# Antibody Fv mutants against a Deinococcus DUF4274 domain-containing protein

Target, a DUF4274 domain-containing protein from Deinococcus: METYARLMIEFLPNAPDDAWLWFACDSNYDGNGQLIKWMIEQPTCPEAAALAIYWYSGAGFYAQYQTREQVPDHSRDQFDVLQSLQQRFLGGFYRKTAVGFDPRNDPTPIGILERPGYDWVAGEPHAESLPAGVKNALAGTQFGVMNMPEGWVEGMPLEINAVVEQEYEDEE

Starting Fv, with heavy (H:) and light (L:) chains each numbered sequentially: VH: QVQLQESGPGLVKPSETLSLTCTVSGFSISGYYLHWVRQAPGKGLEWLGVIDSFGRTAYNTPFTSRLTISVDTSKNQFSLKLSSVTAADTAVYYCARERGRVLDHWGQGTLVTVSS VL: EIVLTQSPDFQSVTPKEKVTITCRASQSVRNNLHWYQQKPDQSPKLLIKHATSLKSGIPSRFSGSGSGTDFTLTINSLEAEDAATYYCQQSSNYSWTFGQGTKLEIK

The two are predicted to dock like this:
């Protein structure tokens, strides 16, 4: 298990609900797969964090594929993750909390292509074909990276980032 | 060792398309956001754009109509195309790797001259 | 677009002196402000990330401070090898910008 994922798995269960959303909205989705897979398996994961993960993980992009066989081989694992997340989300698996997420108005997105007020559904050509339940807003008092602590990077505490950065520099 | 290397024609005629490739080694491009930055001779650094492993891009606003960044994960490469070039596009072009919202590794740069 | 304005554009400095370079953002970038060094005919090199965090391997004479809109890079006792151009860069969203650069030369 990658070091960042191990440390975050120890951290998140005792962290405020906001921390789940901060990671979901600030993380680099090219390298966060181990932690994302763990988070979406947790029934204690805030519903808004799971929905943010769904859109940030490329749900709108993958909506172009009608069948698993149409998905390129190297992308099928990610497609399966998104289908499983969608099923769990629509089935009420995740915990309702005070954190929110609006797929049509992401107020402080940090990922590529995101701007304040980003509309994930309109921004992806096939996203309107996705189920209505994943396109509806989840109300809350905390959105995106609102109130994320100073010094956090990619949705992770400064001290966790320091350990991960030292490990990378040692391996290079 | 982490390395990035730009390659492509050093001379491009006005109105044509500038095309560059960045070949990387020591890491997989599918784990990182990847950037292009340029620097006109004697001038400062100018950010051009970024691409992720999904092929999603963000471009610096003046370039949105002319710039295309793409990836080829099977070759561990990503590329830049800048259409309709003029002498103002003469610059050293750098590819760079993002980690933690900073550019931690840069290529050596390649000069592209736009001249008739 | 977030504009970064550095000051000064150019400074001729004596070795062992303290050097201060400023970067002002046109709107808050929180701590998403980074510093790079570029020597002649070389690629930029990361010095400081997130306003204050010194990259591993960078001499301790370099330091960064600030948040929001006003940032400072300090070289506490200048060495001859520090003659270079310095750039600030903001990453508060994916419309990244660099400052115009500050060139330091040795007297």
């Amino acid at each position: 298990m990658e070091t960042y994922a191990r440390l975050m798995i120890e951290f998140l269960p005792n962290a405020p609900d906001d921390a789940w959303l901060w990671f979901a909205c600030d993380s680099n989705y090219d390298g966060n797969g181990q932690l994302i897979k763990w988070m979406i398996e947790q029934p204690t994961c805030p519903e808004a964090a799971a929905l943010a993960i769904y859109w940030y993980s490329g749900a709108g992009f993958y909506a172009q594929y009608q069948t698993r066989e149409q998905v390129p081989d190297h992308s099928r694992d990610q497609f399966d993750v998104l289908q499983s997340l969608q099923q769990r989300f629509l089935g009420g698996f995740y915990r309702k909390t005070a954190v929110g997420f609006d797929p049509r108005n992401d107020p402080t997105p940090i990922g590529i292509l995101e701007r304040p007020g980003y509309d994930w559904v309109a921004g992806e050509p096939h996203a309107e074909s996705l189920p209505a339940g994943v396109k509806n807003a989840l109300a809350g008092t905390q959105f995106g990276v609102m109130n994320m602590p100073e010094g956090w990077v990619e949705g992770m505490p400064l001290e966790i980032n320091a350990v991960v950065e030292q490990e990378y520099e040692d391996e290079e | 060792q982490v390395q990035l290397q730009e390659s492509g024609p050093g001379l491009v005629k006005p109105s044509e398309t500038l095309s560059l490739t960045c070949t990387v080694s020591g890491f997989s491009i599918s784990g990182y956001y990847l950037h292009w930055v340029r620097q006109a001779p004697g001038k400062g650094l100018e950010w051009l754009g970024v691409i992720d492993s999904f092929g999603r891009t963000a471009y610096n606003t003046p370039f949105t109509s002319r710039l295309t960044i793409s990836v080829d994960t099977s070759k561990n490469q990503f590329s830049l195309k800048l259409s309709s070039v003029t002498a103002a596009d003469t610059a050293v072009y750098y590819c760079a790797r993002e980690r933690g919202r900073v550019l931690d590794h840069w290529g050596q740069g390649t000069l592209v001259t736009v001249s008739s | 677009e977030i504009v970064l304005t550095q000051s000064p554009d150019f400074q001729s400095v004596t070795p062992k002196e303290k050097v201060t370079i400023t970067c002002r953002a046109s709107q808050s970038v929180r701590n998403n402000l980074h510093w790079y060094q570029q020597k002649p005919d070389q690629s930029p090199k990361l010095l400081i990330k997130h306003a204050t965090s010194l990259k591993s391997g960078i001499p301790s004479r370099f330091s960064g401070s600030g948040s929001g809109t006003d940032f400072t890079l300090t070289i506490n006792s200048l060495e001859a090898e520090d003659a270079a151009t310095y750039y600030c860069q903001q990453s508060s969203n994916y419309s990244w910008t660099f400052g115009q650069g500050t060139k330091l030369e040795i007297k």

All structures and outcomes were computed, not measured in experiments.

## H:Gly100 to Glu

H:Gly100, in CDR-H3, hydrogen-bonded through its backbone to target Glu154. Per the model, mutation to Glu moved binding downward relative to the starting design, which remained the template. The mutant's pose was uncertain, but an acid beside Glu154 was probably repelled.

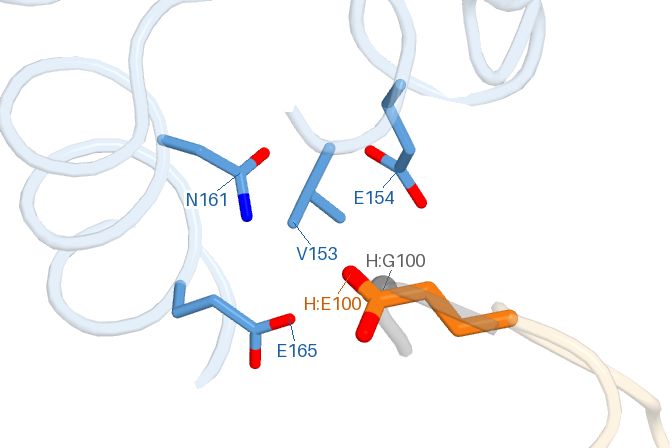
H:Gly100 to Glu, with the old residue gray, the new one orange, and target Val153, Glu154, Asn161 and Glu165 blue. The close-ups each come from a single predicted structure, whose polar contacts are dashed; the discussion ignores those that don't recur across predictions.

## L:Arg30 to Lys

L:Arg30, in CDR-L1, hydrogen-bonded to the backbone of target Met148. Our model suggested that Lys hindered recognition, and it gave no reliable pose. Since the charge was preserved, arginine's reach and multiple hydrogen-bond donors may have mattered.

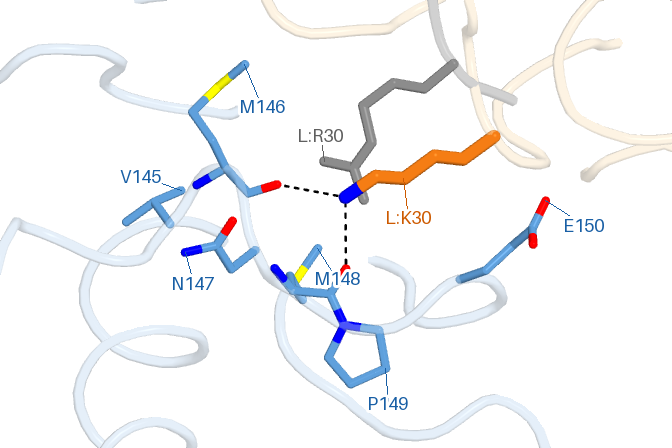
L:Arg30 to Lys, beside target Met148, Pro149 and Glu150.

## H:Arg101 to Met and L:Arg30 to Trp

H:Arg101, in CDR-H3, formed a salt bridge with target Asp26 and bonded to its backbone, while L:Arg30 held the target's Met148 backbone. The mutant showed a large predicted loss in affinity. It could not be placed confidently; both replacements likely sacrificed polar bonds, in unknown shares.

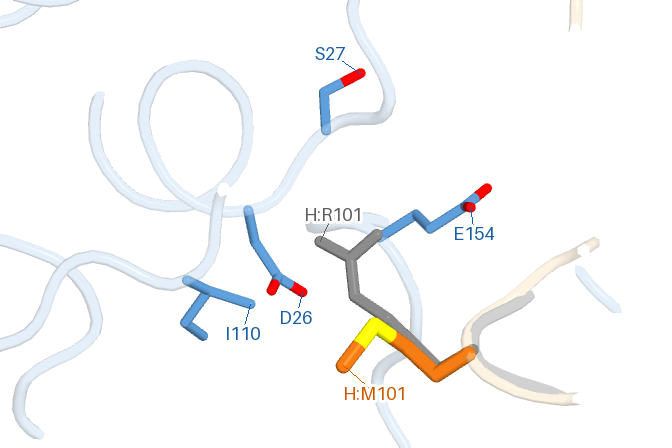
H:Arg101 to Met, overlaid on the template's pose near target Asp26 and Glu154.

## L:His50 to Phe

L:His50, in CDR-L2, rested against target Val153. With Phe, modelled binding fell below the template's. Phenylalanine ordinarily suits a valine neighbour, and without a dependable pose the loss went unexplained.

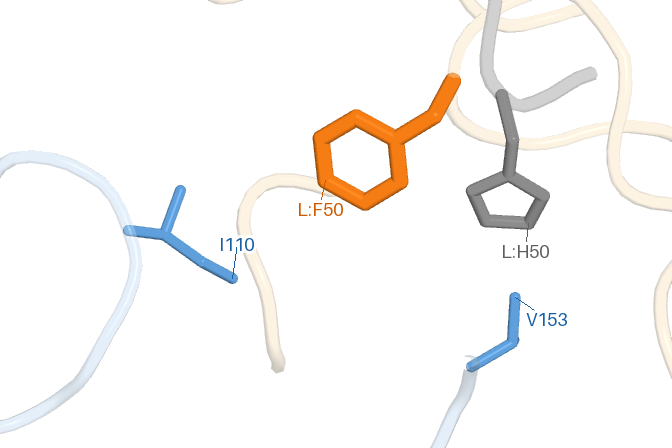
L:His50 to Phe, with target Ile110 and Val153.

## H:Ser30 to Asn and H:Arg99 to Met

H:Ser30, in CDR-H1, grazed target Asp30. H:Arg99, in CDR-H3, lay against target Tyr168 and formed a salt bridge with Glu165. The model indicated that the pair impaired recognition. No trustworthy pose emerged; losing the bridge was a plausible cause, though neither mutation was tested alone.

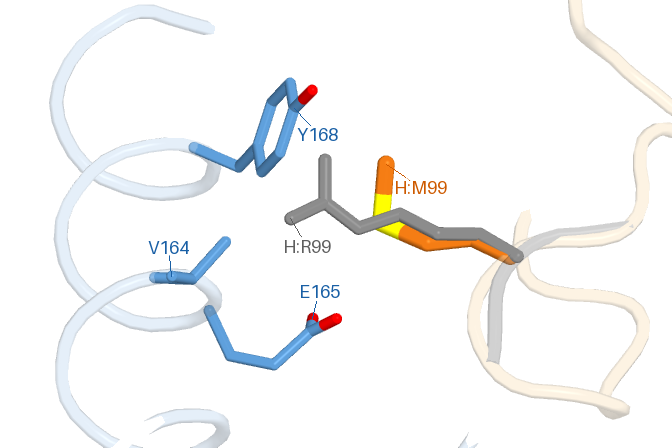
H:Arg99 to Met, overlaid on the template's pose near target Glu165 and Tyr168.

## H:Gly100 to Leu and L:Asn31 to Ser

H:Gly100 offered only its backbone bond to target Glu154, and L:Asn31, in CDR-L1, leaned on target Glu150. This mutant showed a predicted gain in affinity and became the template.

H:Leu100 kept the backbone bond and packed against target Val153, Glu154 and Glu165. L:Ser31 hydrogen-bonded to target Glu150 through both backbone and side chain. Nearby, L:Arg30 gained a salt bridge to Glu150, and L:Lys49 settled against Glu165. Leucine probably filled space without adding negative charge, while the smaller serine may have let its loop fit more closely. Either could have driven the gain.

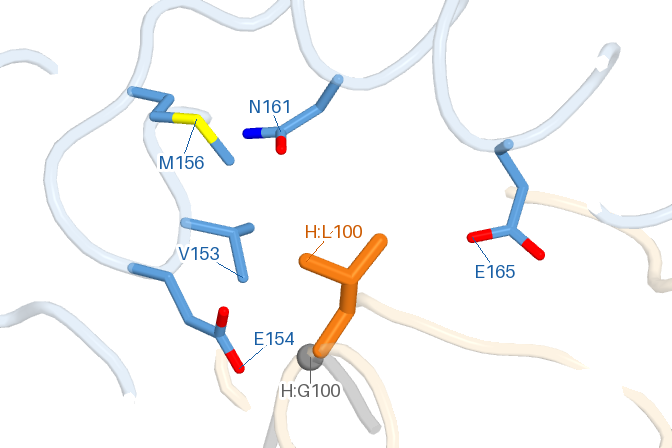
H:Gly100 to Leu, among target Val153, Glu154 and Glu165.

## L:Arg30 to Ala and L:Ser92 to Val

L:Arg30 now engaged target Met148 and Glu150, whereas L:Ser92, in CDR-L3, only brushed target Ile110. Computed binding moved downward from the new template.

L:Ala30 merely touched Glu150, and L:Val92 found no steady partner. The L:Ser31 backbone bond and a salt bridge from H:Arg97 to target Glu172 disappeared, although L:Ser56 gained a backbone bond to target Glu169. The thinner network around Glu150 seemed the likeliest cause.

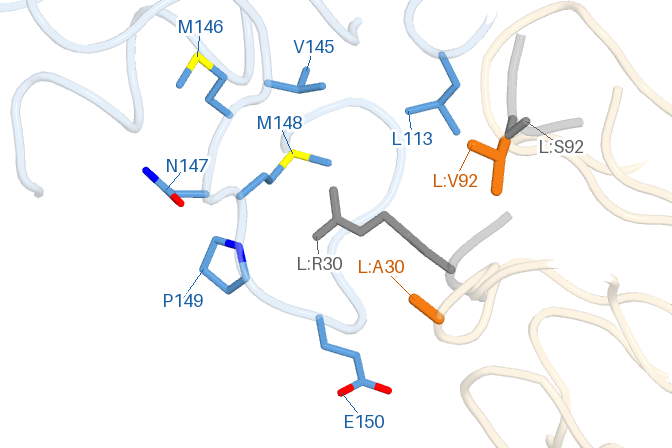
L:Arg30 to Ala and L:Ser92 to Val, with target Leu113, Met148 and Glu150.

## H:Arg56 to Trp and H:Arg101 to Asn

H:Arg56, in CDR-H2, bonded to the backbone of target Tyr56, and H:Arg101 bridged target Asp26 and Glu154. Our model suggested that these mutations severely hindered recognition. The pose was unresolved, but a short, neutral Asn could hardly have spanned both acids, and the bulky Trp may have added to the cost.

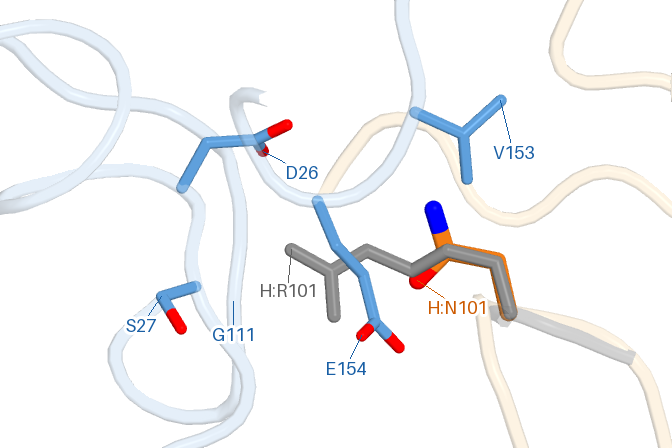
H:Arg101 to Asn, overlaid on the template's pose near target Asp26, Val153 and Glu154.

## H:Gly31 to Ser and L:Ser92 to Phe

H:Gly31, in CDR-H1, skimmed target Asp30 and Gly31, and L:Ser92 scarcely reached target Ile110. The mutant was predicted to gain affinity, and both mutations entered the template.

H:Ser31 remained just as peripheral, and L:Phe92 made no lasting target contact. H:Ala58 picked up packing against target Ile112, while H:Arg97 lost its bridge to Glu172. These contacts did not explain the gain.

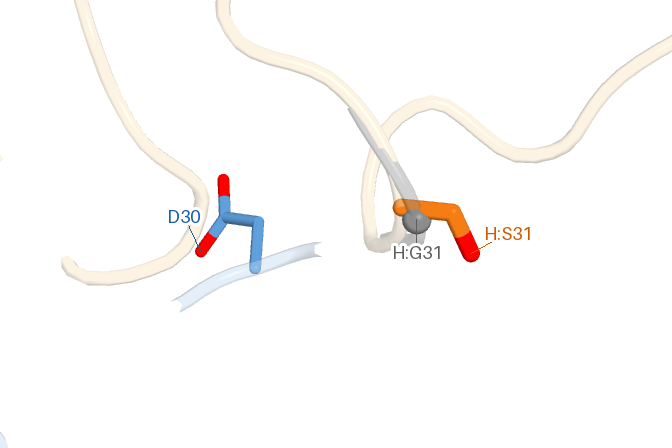
H:Gly31 to Ser, beside target Asp30.

## H:Phe54 to Leu

H:Phe54, in CDR-H2, made only glancing contact with target Ser57, Tyr62 and Gln78. Per the model, Leu moved binding upward, and this mutant became the template.

H:Leu54 nestled against the target's helical Phe61 and Tyr62, although H:Ala58 lost its contact with Ile112. Here the gain belonged to a single mutation. The branched side chain probably fitted against this aromatic pair better than a rigid ring had.

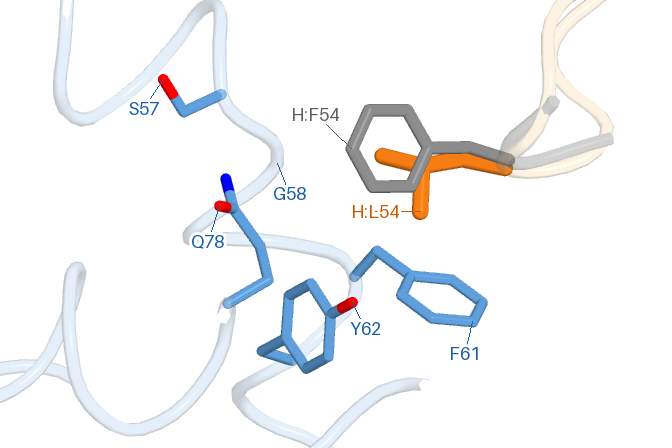
H:Phe54 to Leu, with target Ser57, Phe61, Tyr62 and Gln78.

## H:Tyr33 to Asn and L:Arg30 to Lys

H:Tyr33, in CDR-H1, covered target Asn28 and Asp30 and bonded to the Tyr29 backbone. L:Arg30 held the backbones of target Met148 and Pro149 and paired with Glu150. The model indicated that the mutations greatly impaired recognition.

No firm pose was found. Lys alone had been unfavorable in an earlier template, and removing the tyrosine's ring and hydroxyl probably deepened the loss.

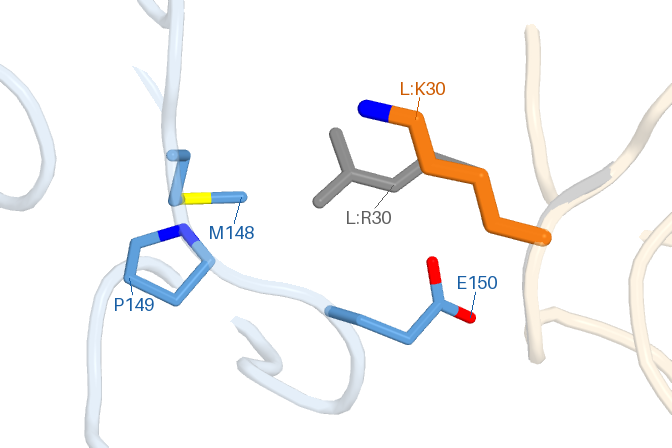
L:Arg30 to Lys, overlaid on the template's pose beside target Met148, Pro149 and Glu150.

## H:Ser31 to Gly and H:Leu100 to Arg

H:Ser31 lightly touched target Asp30 and Gly31, while H:Leu100 sat against target Val153, Glu154 and Glu165. Predicted affinity was roughly at parity with the template, which was retained.

H:Gly31 stayed marginal. H:Arg100 made a backbone bond to Glu154 and a salt bridge to Glu165, and L:Lys55 gained a bridge to target Glu172. However, H:Arg101 lost its packing against Val153, as did L:Lys49 against Glu165. Charge pairing apparently offset lost packing, though the reversion's effect was not separated.

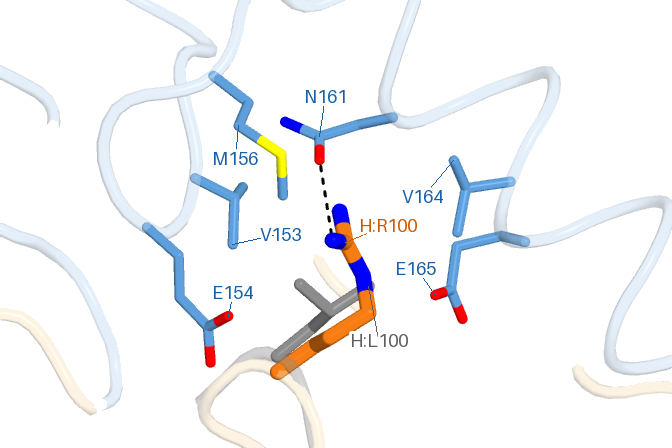
H:Leu100 to Arg, among target Val153, Glu154 and Glu165.

## H:Leu54 to Val and L:Arg30 to Ile

H:Leu54 contacted target Phe61 and Tyr62, and L:Arg30 gripped the target loop from Met148 to Glu150. Modelled binding dropped far below the template's.

H:Val54 reached only Phe61. L:Ile30 touched Glu150 without any of arginine's polar bonds, and L:Ser31 lost its backbone bond. Two separate patches were probably weakened at once.

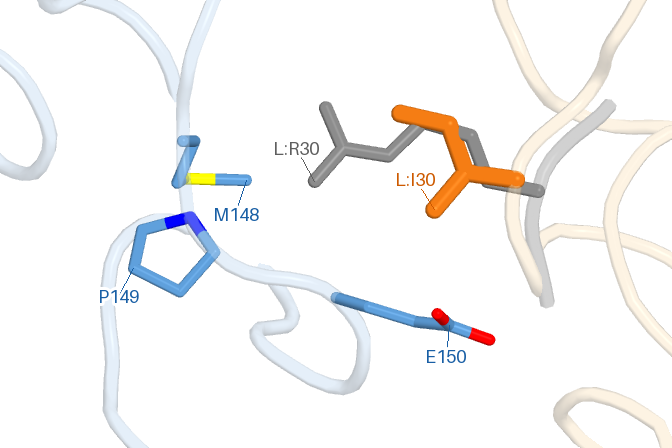
L:Arg30 to Ile, beside target Met148, Pro149 and Glu150.

## H:Arg56 to Asn and L:Ser31 to Arg

H:Arg56 bonded to the target's Tyr56 backbone, and L:Ser31 to target Glu150. Our model suggested that this pair strongly hindered recognition.

Both positions traded hydrogen bonds for simple packing, H:Asn56 against target Leu113 and L:Arg31 against Glu150. L:Arg30 lost its salt bridge, and H:Leu54 left Phe61. New contacts from H:Arg97, H:His105 and L:Ser67 to target Tyr168, Glu172 and Glu150, respectively, did not compensate. The added arginine may have crowded its neighbour, though the heavy-chain mutation could have mattered as much.

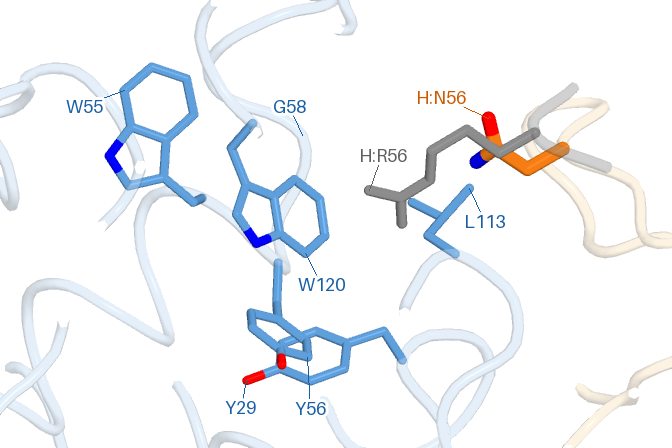
H:Arg56 to Asn, with target Trp55, Tyr56 and Leu113.

## The resulting design and the target's preferences

The best design overall was the template established by H:Phe54 to Leu: VH: QVQLQESGPGLVKPSETLSLTCTVSGFSISSYYLHWVRQAPGKGLEWLGVIDSLGRTAYNTPFTSRLTISVDTSKNQFSLKLSSVTAADTAVYYCARERLRVLDHWGQGTLVTVSS VL: EIVLTQSPDFQSVTPKEKVTITCRASQSVRSNLHWYQQKPDQSPKLLIKHATSLKSGIPSRFSGSGSGTDFTLTINSLEAEDAATYYCQQSFNYSWTFGQGTKLEIK

It also carried H:Gly31 to Ser, H:Gly100 to Leu, L:Asn31 to Ser and L:Ser92 to Phe. Its interface was confidently modelled, and its predicted binding was far better than the start's.

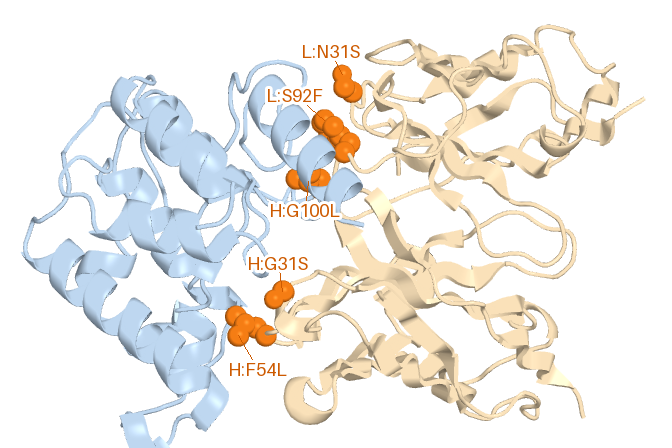
The final complex, with the target pale blue, the binder pale orange and side chains differing from the start as orange spheres.

The predictions favored arginines facing this acidic target: L:Arg30 at Glu150 and the adjoining backbone, H:Arg101 between Asp26 and Glu154, and H:Arg99 at Glu165. They also favored keeping H:Tyr33 and H:Arg56, both bonded to target backbone. Of these, only L:Arg30 was tested alone.

Elsewhere they preferred a medium aliphatic side chain, H:Leu54, against target Phe61 and Tyr62, and a small polar one, L:Ser31, beside Glu150. H:Leu100 and H:Arg100 appeared comparably suitable, while H:Ser31 and L:Phe92 helped as a pair without a clear contact role.

The predictions argued against an acid beside target Glu154, Phe in place of L:His50, and extra bulk at L:Ser31, even with a complementary charge. Every mutant that replaced L:Arg30 fared worse, including with Lys, which suggested that positive charge also needed the right reach and hydrogen-bond geometry.